The starting design was an antibody Fv modelled against Protein TusB from Marinomonas. All structures and outcomes here were computed, and no experiment supports any statement about binding.

Target sequence: MQLHQLNQHTYSETIEETWRHSLQKGDALVLIEEAILRTIHQKKMLKSLIEKQGISLYYLQADAQAYGLTPDIGCALDDTQWVGITLRADSNISW

Starting design: VH: EVQLVESGGGLVKPGGSLRLSCAASGFTLSDYEMHWVRQTPEKRLEWVATIFKKLDYTYFPDSVKGRFTISRDNAKNSLYLQMNSLRAEDTAVYYCARAHRFDGSTNAYALDVWGQGTTVTVSS VL: DIVMTQTPLSLSVTPGQPASISCKSSQRINPNFAFISLNWYLQKPGQSPQLLIYYISNRASGVPDRFSGSGSGTDFTLKISRVEAEDVGVYYCMQDFVVRLTFGGGTKVEIK

Predicted starting complex, target first:
């Protein structure tokens, strides 16, 4: 299982295509910083990742709070859980 | 045979300190995420410390954070729990436990090996 | 933190009869979580806890097939199809949400 972390709302088109095609069934996707906004603006795509590609979706609770958001998709991680998930993953990719 | 054996428990006054040891045999302790779990006199199980295999990063619940530390000595294949500023509510049987990742589609863990426990009593 | 509530607190069971133990979480355990597990432990009298069921429904090595686990969302169940004398002890559910380990309060099983 690989852990993928996104920190921007939208990367360049090439990077967007690359991280999406790097996902494998059973991988985890963590939204941090500006990427939290994807839970609002890209919700349909995220739901497809969860339901059709078998991706586990997480977001950093502190960053959601900083944007005043309570996402209804994915699961919130506190800071220590965020560190824990990275330490448990077989490999980590920060985009 | 995979085994964990705790030691170092005893009677201590409030505010005191105690160091627990957990000797592992039959496996390399540094290859595993390890935990300390305590059982209160009311038979409740409470997690109290974690050490990850990567970077020896450590993690604690708020109830013991700042008072307990967890470490390992790879040469002795042993895990330790240093308990400081002990309180009456820290009275419990302390177990070390090995976290095992079972095969499958998930990266999730269960505590598959437990020691026999060591008793800590904090009392005036 | 996720609170795990077990019911009943105790069971007194005639040998050979079934038993059922409920474990309820305060939050949904999302089925898409790669790092969440719900496990069951048995602590026999005078012994340490031992792993019985992992990942909701998988029996640990050496566990008889009269034990089964099931559930989803917030509701999880351990069933013993025919209780035997060696099944006495305290049963605990546990969840691990990214190293936030919480246990149920335990269910004591006795033979009457």
């Amino acid at each position: 299982m690989q852990l993928h972390q996104l920190n921007q709302h939208t990367y360049s088109e090439t990077i967007e295509e690359t991280w999406r095609h790097s996902l494998q069934k059973g991988d985890a996707l963590v939204l941090i910083e500006e990427a939290i906004l994807r839970t609002i603006h890209q919700k349909k795509m995220l739901k497809s990742l969860i339901e059709k590609q078998g991706i586990s979706l997480y977001y950093l609770q502190a960053d959601a709070q900083a944007y005043g958001l309570t996402p209804d998709i994915g699961c919130a991680l506190d800071d220590t859980q965020w560190v824990g998930i990275t330490l448990r993953a077989d490999s980590n990719i920060s985009w | 045979e995979v085994q964990l054996v705790e030691s170092g428990g005893g009677l201590v006054k409030p505010g005191g300190s105690l160091r627990l040891s957990c000797a592992a045999s039959g496996f390399t302790l540094s290859d595993y995420e390890m935990h300390w779990v305590r059982q209160t006199p009311e038979k409740r199980l409470e997690w109290v410390a974690t050490i990850f295999k990567k970077l020896d990063y450590t993690y604690f619940p708020d109830s013991v954070k700042g008072r307990f530390t967890i470490s390992r000595d790879n040469a002795k294949n042993s895990l330790y729990l240093q308990m400081n500023s002990l309180r009456a509510e820290d009275t419990a049987v302390y177990y070390c436990a090995r976290a095992h990742r079972f095969d499958g589609s998930t990266n999730a863990y269960a505590l598959d090996v437990w020691g026999q426990g060591t008793t800590v009593t904090v009392s005036s | 933190d996720i609170v795990m509530t077990q019911t009943p607190l105790s069971l007194s069971v005639t040998p050979g009869q079934p038993a059922s133990i409920s474990c309820k979480s305060s939050q949904r355990i999302n089925p898409n979580f790669a790092f969440i597990s719900l496990n069951w432990y048995l602590q026999k009298p005078g012994q340490s806890p031992q792993l019985l069921i992992y990942y909701i429904s998988n029996r640990a090595s050496g566990v008889p097939d009269r034990f089964s686990g099931s559930g989803s969302g917030t509701d999880f169940t351990l069933k013993i199809s025919r209780v035997e004398a060696e099944d006495v002890g305290v049963y605990y559910c546990m969840q691990d949400f990214v190293v936030r380990l919480t246990f149920g309060g335990g269910t004591k099983v006795e033979i009457k």

Antibody residues are marked VH or VL and numbered sequentially along each chain; unmarked residues belong to TusB. The Fv sat over the target helix running from Thr80 to Arg88. VH Glu33 and VL Asp96 formed salt bridges with Arg88, while CDR-H2 covered Val83, Gly84 and Leu87. CDR-L3 lay along Gln81 and Ile85, CDR-L1 reached the strand carrying Ser56 and Tyr58, and CDR-H3 met Met1 and Asp90.

## Mutant 1

VH Glu33 to Leu was combined with VL Phe33 to Thr. The glutamate had paired with Arg88, and the phenylalanine had rested against Cys75. This mutant was predicted to bind more weakly than the starting design, which remained the reference. In a shifted pose, the leucine found no steady partner and the threonine only grazed Ile50. Losing either the charge pair or the aromatic contact could explain the decline.

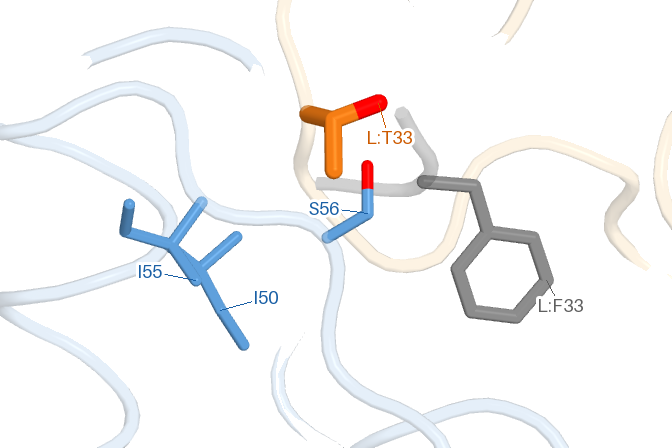
VL Phe33 to Thr, with the old binder laid onto the new pose, the old side chain gray, the new one orange, and target Ile50, Ile55 and Ser56 blue. Dashes in these pictures mark polar contacts in a single prediction; the description keeps to bonds found in a majority of the models.

## Mutant 2

VL Phe35 to Ser replaced a ring that touched Met1, Tyr58, Ile85 and Arg88. Predicted binding was about the same, and the reference was kept. The serine made no lasting contact, but VH Ser105 and VH Asn107 gained hydrogen bonds to Gly26 and Tyr58, respectively, and VL Arg28 reached Cys75. These gains may have offset the missing ring.

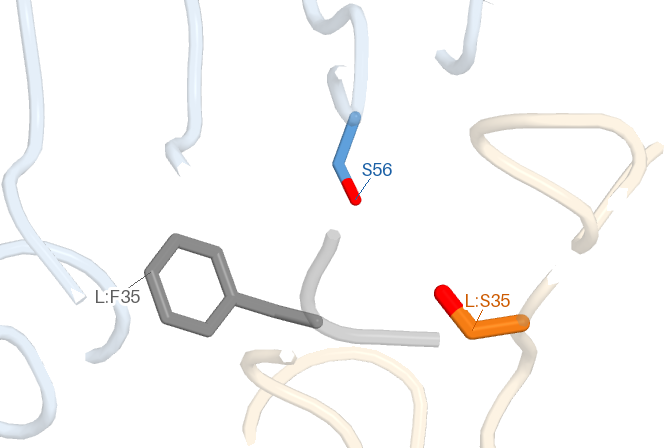
VL Phe35 to Ser near target Ser56, with the old binder laid onto the new pose.

## Mutant 3

The mutations were VH Ser105 to Asn, VH Asn107 to Gln and VL Val98 to Asp. The serine had no steady contact, the asparagine touched Met1 and hydrogen-bonded to the Arg88 backbone, and the valine lay against Gln81, Gly84 and Ile85. Binding was predicted to be essentially unchanged, and none was retained.

The pose shifted, and VH Asn105 brushed Met1, Lys25 and Gly26, while VH Gln107 kept only Met1. VL Asp98 traded its packing for hydrogen bonds to Gln81, so gains and losses may have cancelled.

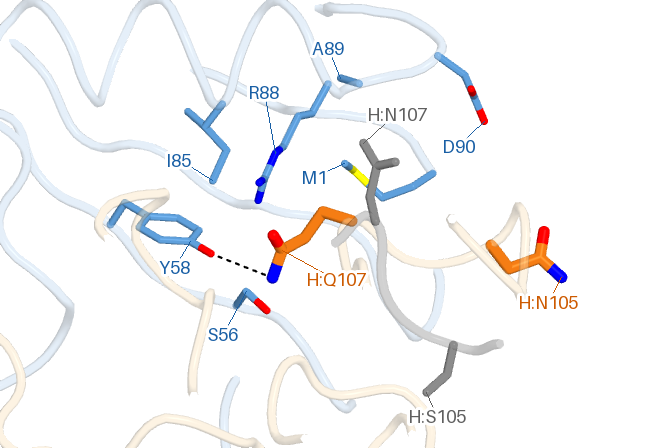
VH Asn107 to Gln and VH Ser105 to Asn, with target residues including Met1, Arg88 and Asp90.

## Mutant 4

VL Val98 to Leu lengthened the side chain facing Gln81, Gly84 and Ile85. The mutant was predicted to bind more tightly and became the reference. Leucine kept Gln81 and Ile85 and reached Tyr58 and Leu77, the latter no longer touched by VL Phe97. Nearby, VL Val99 picked up Gly84 and VL Phe35 added Ala89. The extra carbon probably filled this largely hydrophobic space beside the helix more completely.

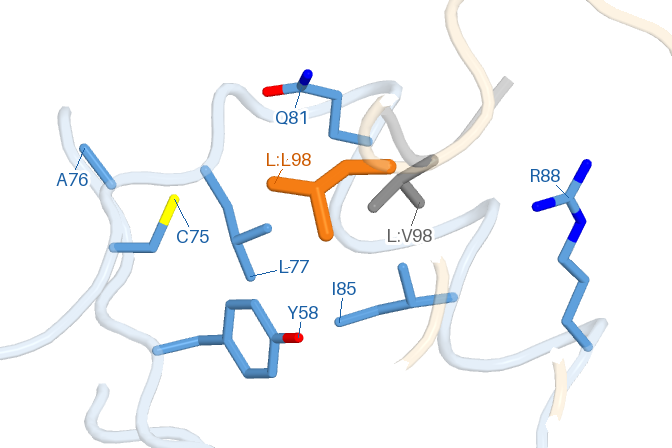
VL Val98 to Leu, with target residues including Tyr58, Leu77, Gln81 and Ile85.

## Mutant 5

VH Phe52 to Ala removed a ring lying across Gly84, Leu87 and Arg88. The prediction was that it would bind more weakly than the reference. Alanine scarcely reached Leu87, and farther away VL Ala34 lost its backbone hydrogen bonds. Because glycine has no side chain, Gly84 likely leaves a flat patch that a ring can cover and a methyl group cannot.

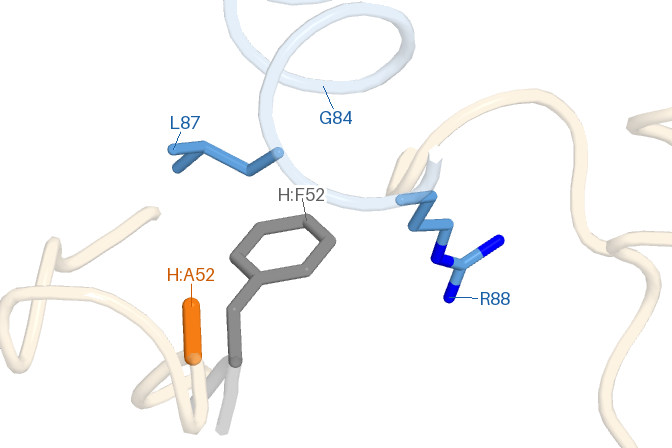
VH Phe52 to Ala beside target Gly84, Leu87 and Arg88.

## Mutant 6

VL Phe35 to Trp came with VL Leu98 to Trp. The phenylalanine had contacted Met1, Leu3, Tyr58, Ile85, Arg88 and Ala89, and the leucine Tyr58, Leu77, Gln81 and Ile85. This double mutant was predicted to bind more weakly. VL Trp35 moved to Ser56 and made a backbone hydrogen bond with Tyr58, while VL Trp98 gave up Leu77 and spread to Gly84 and Arg88. Two indoles may have been too bulky to share the patch around Ile85.

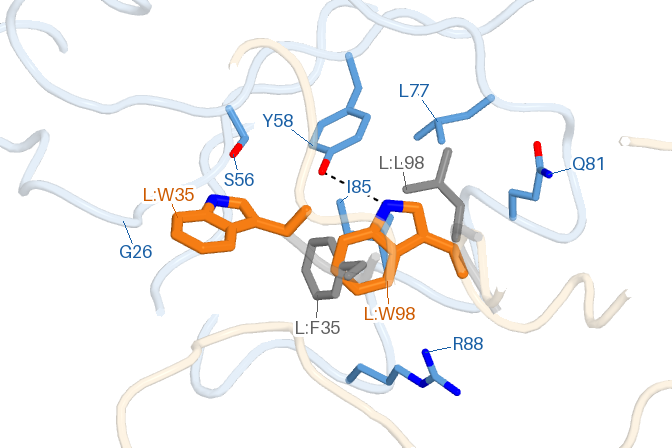
VL Leu98 to Trp and VL Phe35 to Trp, with target residues including Ser56, Tyr58, Ile85 and Arg88.

## Mutant 7

VH Glu33 to Lys reversed the charge of a salt-bridge partner of Arg88. The Fv was predicted to bind far more weakly. It could not be placed reliably on the target, so no new contacts could be assigned. Repulsion between lysine and Arg88 was the likely cause.

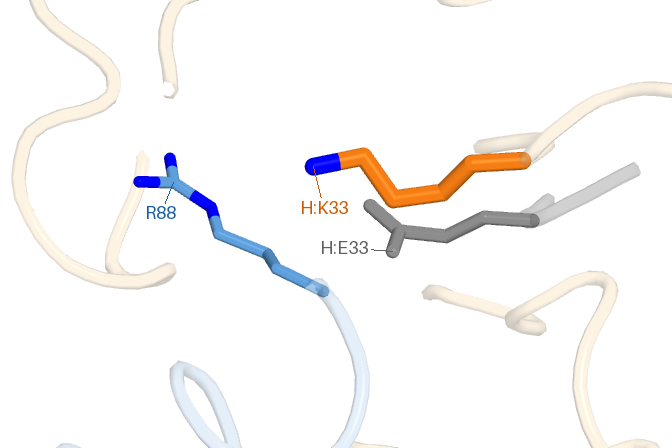
VH Glu33 to Lys with target Arg88.

## Mutant 8

VH Tyr59 to Ile was paired with VH Arg101 to Glu. The tyrosine had leaned on and hydrogen-bonded to Thr80, and the arginine had formed a salt bridge with Asp90. Predicted to bind more tightly, this mutant became the reference with both mutations.

Isoleucine still touched Thr80, the glutamate had no steady partner, and VH Asn107 lost its hydrogen bond to the Arg88 backbone. These contacts did not explain the gain, and neither mutation could be credited alone.

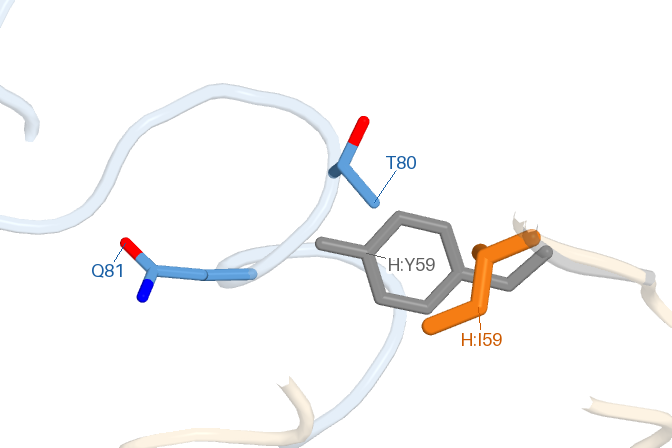
VH Tyr59 to Ile beside target Thr80 and Gln81.

## Mutant 9

VL Ile36 to Tyr changed a CDR-L1 residue with no steady target contact. The resulting Fv was predicted to bind more weakly. Tyrosine did not engage the target either, and VL Val99 lost touch with Gln81. The larger ring may have acted indirectly by disturbing neighbouring loops.

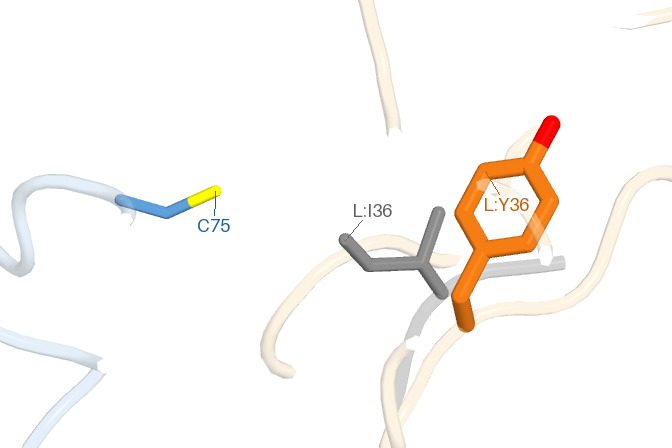
VL Ile36 to Tyr with target Cys75.

## Mutant 10

VH Ser105 to Arg put a long, charged side chain at a position lacking a regular target partner. Relative to the reference, it was expected to bind more weakly. Arginine only skimmed Met1 and Gly26, while VH Phe52 lost Arg88 and VL Val99 lost Gln81. It seemed to loosen existing packing while adding little.

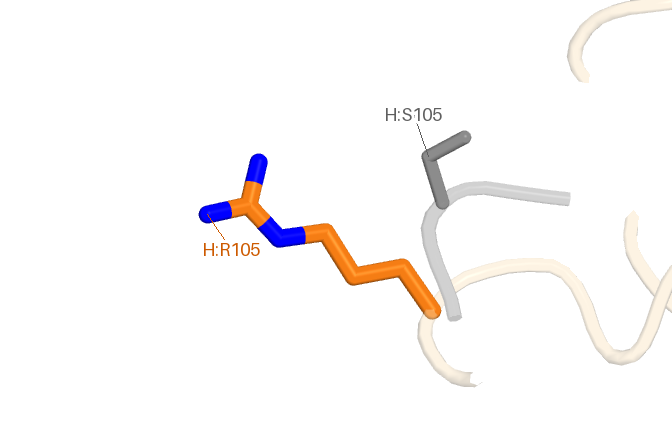
VH Ser105 to Arg, with no target residue close enough to be drawn.

## Mutant 11

This mutant combined VH Phe52 to Ile, VH Gly104 to Ser and VL Leu98 to Val. The phenylalanine had covered Gly84, Leu87 and Arg88, the glycine had no steady contact, and the leucine had met Tyr58, Leu77, Gln81 and Ile85. The combination was predicted to bind more weakly.

Isoleucine retained only Gly84, serine brushed Met1 and Asp90, and valine kept the leucine's partners while adding a backbone hydrogen bond to Gln81. Mutants 4 and 5 suggested that the two smaller side chains were responsible, though their effects were not separated here.

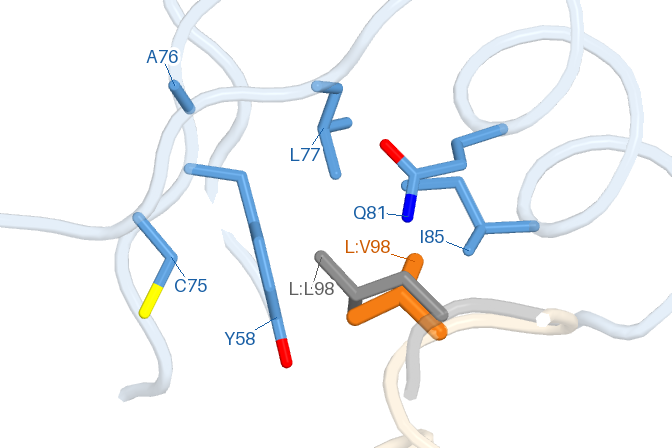
VL Leu98 to Val, with target residues including Tyr58, Leu77, Gln81 and Ile85.

## Mutant 12

VH Tyr57 to Phe took the hydroxyl off a ring resting against Val83 and Leu87. Without it, the Fv was predicted to bind more weakly. Phenylalanine touched the same residues, so the contacts offered no explanation.

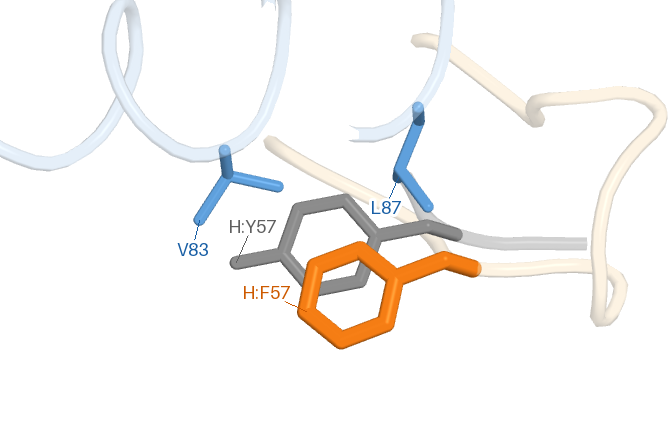
VH Tyr57 to Phe beside target Val83 and Leu87.

## Mutant 13

VH Ile59 to Tyr, a reversion, accompanied VL Ala34 to Pro. The isoleucine had touched Thr80, and the alanine backbone had hydrogen-bonded to Ser56 and Tyr58. This mutant was predicted to bind far more weakly.

The pose shifted, and although tyrosine still met Thr80, proline lost the hydrogen bonds and merely grazed Ser56. Proline lacks an amide hydrogen and restricts the backbone, so it plausibly broke the pairing with the target strand. The reversion may also have contributed.

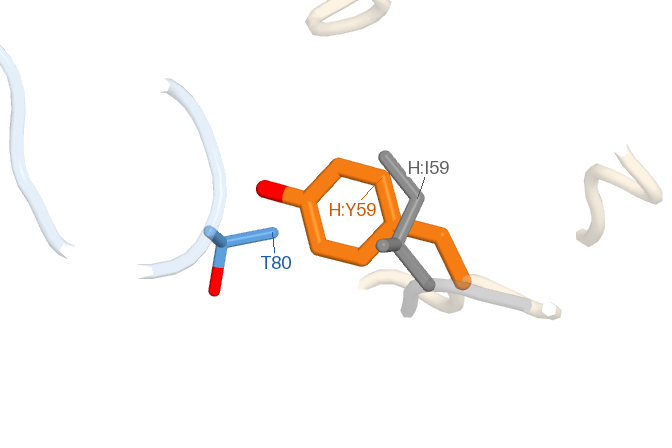
VH Ile59 to Tyr beside target Thr80.

## Mutant 14

VH Glu101 to Arg, VH Gly104 to Ser and VL Arg100 to Tyr were made together. Neither VH residue had a steady contact, whereas VL Arg100 had formed a salt bridge with Asp78 and touched Thr80. The Fv was predicted to bind more tightly, and all three entered the reference.

VH Arg101 regained its salt bridge with Asp90, and VH Ser104 lightly touched Met1. VL Tyr100 hydrogen-bonded to Asp78 and lay against Asp78, Thr80 and Gln81. The restored charge pair and broader packing could each have helped, but neither was tested alone.

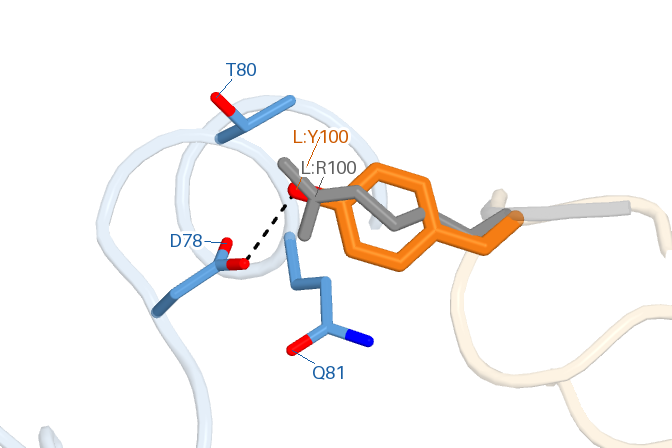
VL Arg100 to Tyr beside target Asp78, Thr80 and Gln81.

## Mutant 15

VL Phe35 to Tyr added a hydroxyl, and VL Tyr100 to Phe removed one. The former residue had touched Met1, Ile85, Arg88 and Ala89, and the latter Asp78, Thr80 and Gln81. The exchange gave an Fv predicted to bind more weakly. VL Tyr35 swapped Ala89 for Tyr58 and hydrogen-bonded to the Ile85 backbone, while VL Phe100 kept its packing but lost the hydrogen bond to Asp78. That loss, or the cost of burying a hydroxyl, may have outweighed the new bond.

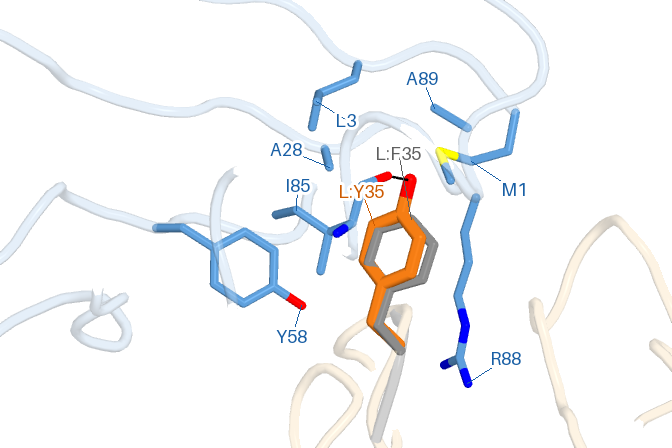
VL Phe35 to Tyr, with target residues including Met1, Tyr58, Ile85 and Arg88.

## Final design

Mutant 14 was the best design, predicted to bind far more tightly than the start and with a confidently modelled interface. Its net mutations were VH Tyr59 to Ile, VH Gly104 to Ser, VL Val98 to Leu and VL Arg100 to Tyr.

Final sequence: VH: EVQLVESGGGLVKPGGSLRLSCAASGFTLSDYEMHWVRQTPEKRLEWVATIFKKLDYTIFPDSVKGRFTISRDNAKNSLYLQMNSLRAEDTAVYYCARAHRFDSSTNAYALDVWGQGTTVTVSS VL: DIVMTQTPLSLSVTPGQPASISCKSSQRINPNFAFISLNWYLQKPGQSPQLLIYYISNRASGVPDRFSGSGSGTDFTLKISRVEAEDVGVYYCMQDFLVYLTFGGGTKVEIK

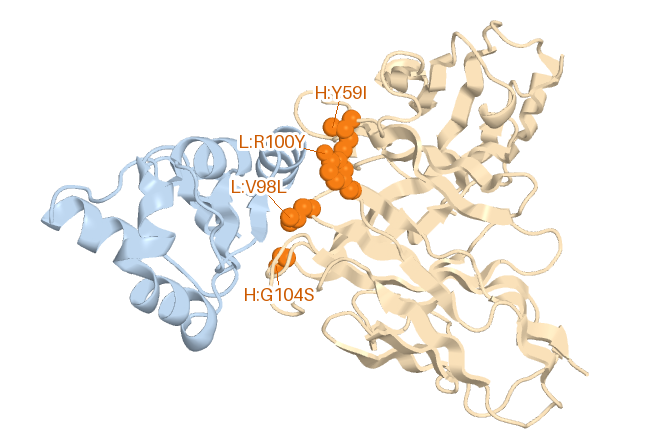
The whole final complex, with the target pale blue, the binder pale orange and side chains that differ from the start as orange spheres.

## What TusB wants from a binder

The predictions favored acids at VH 33 and VL 96 around target Arg88, with VH Phe52 and VH Tyr57 covering the helix at Val83, Gly84 and Leu87. Beside the helix they favored a medium-sized hydrophobic residue at VL 98, where leucine gave the only gain traced to a single mutation. The best model also used the VL Ala34 backbone to hold Ser56 and Tyr58, and VL Phe35 to cover Ile85, although serine was tolerated at VL 35 in the starting design. VL Tyr100 at Asp78, VH Ile59 at Thr80 and VH Arg101 at Asp90 were supported only in combinations.

The predictions most strongly disfavored a positive charge at VH 33 and the combination that put proline at VL 34. They also argued against shrinking VH Phe52, removing the VH Tyr57 hydroxyl, pairing tryptophans at VL 35 and VL 98, and adding bulk at VL 36 or VH 105.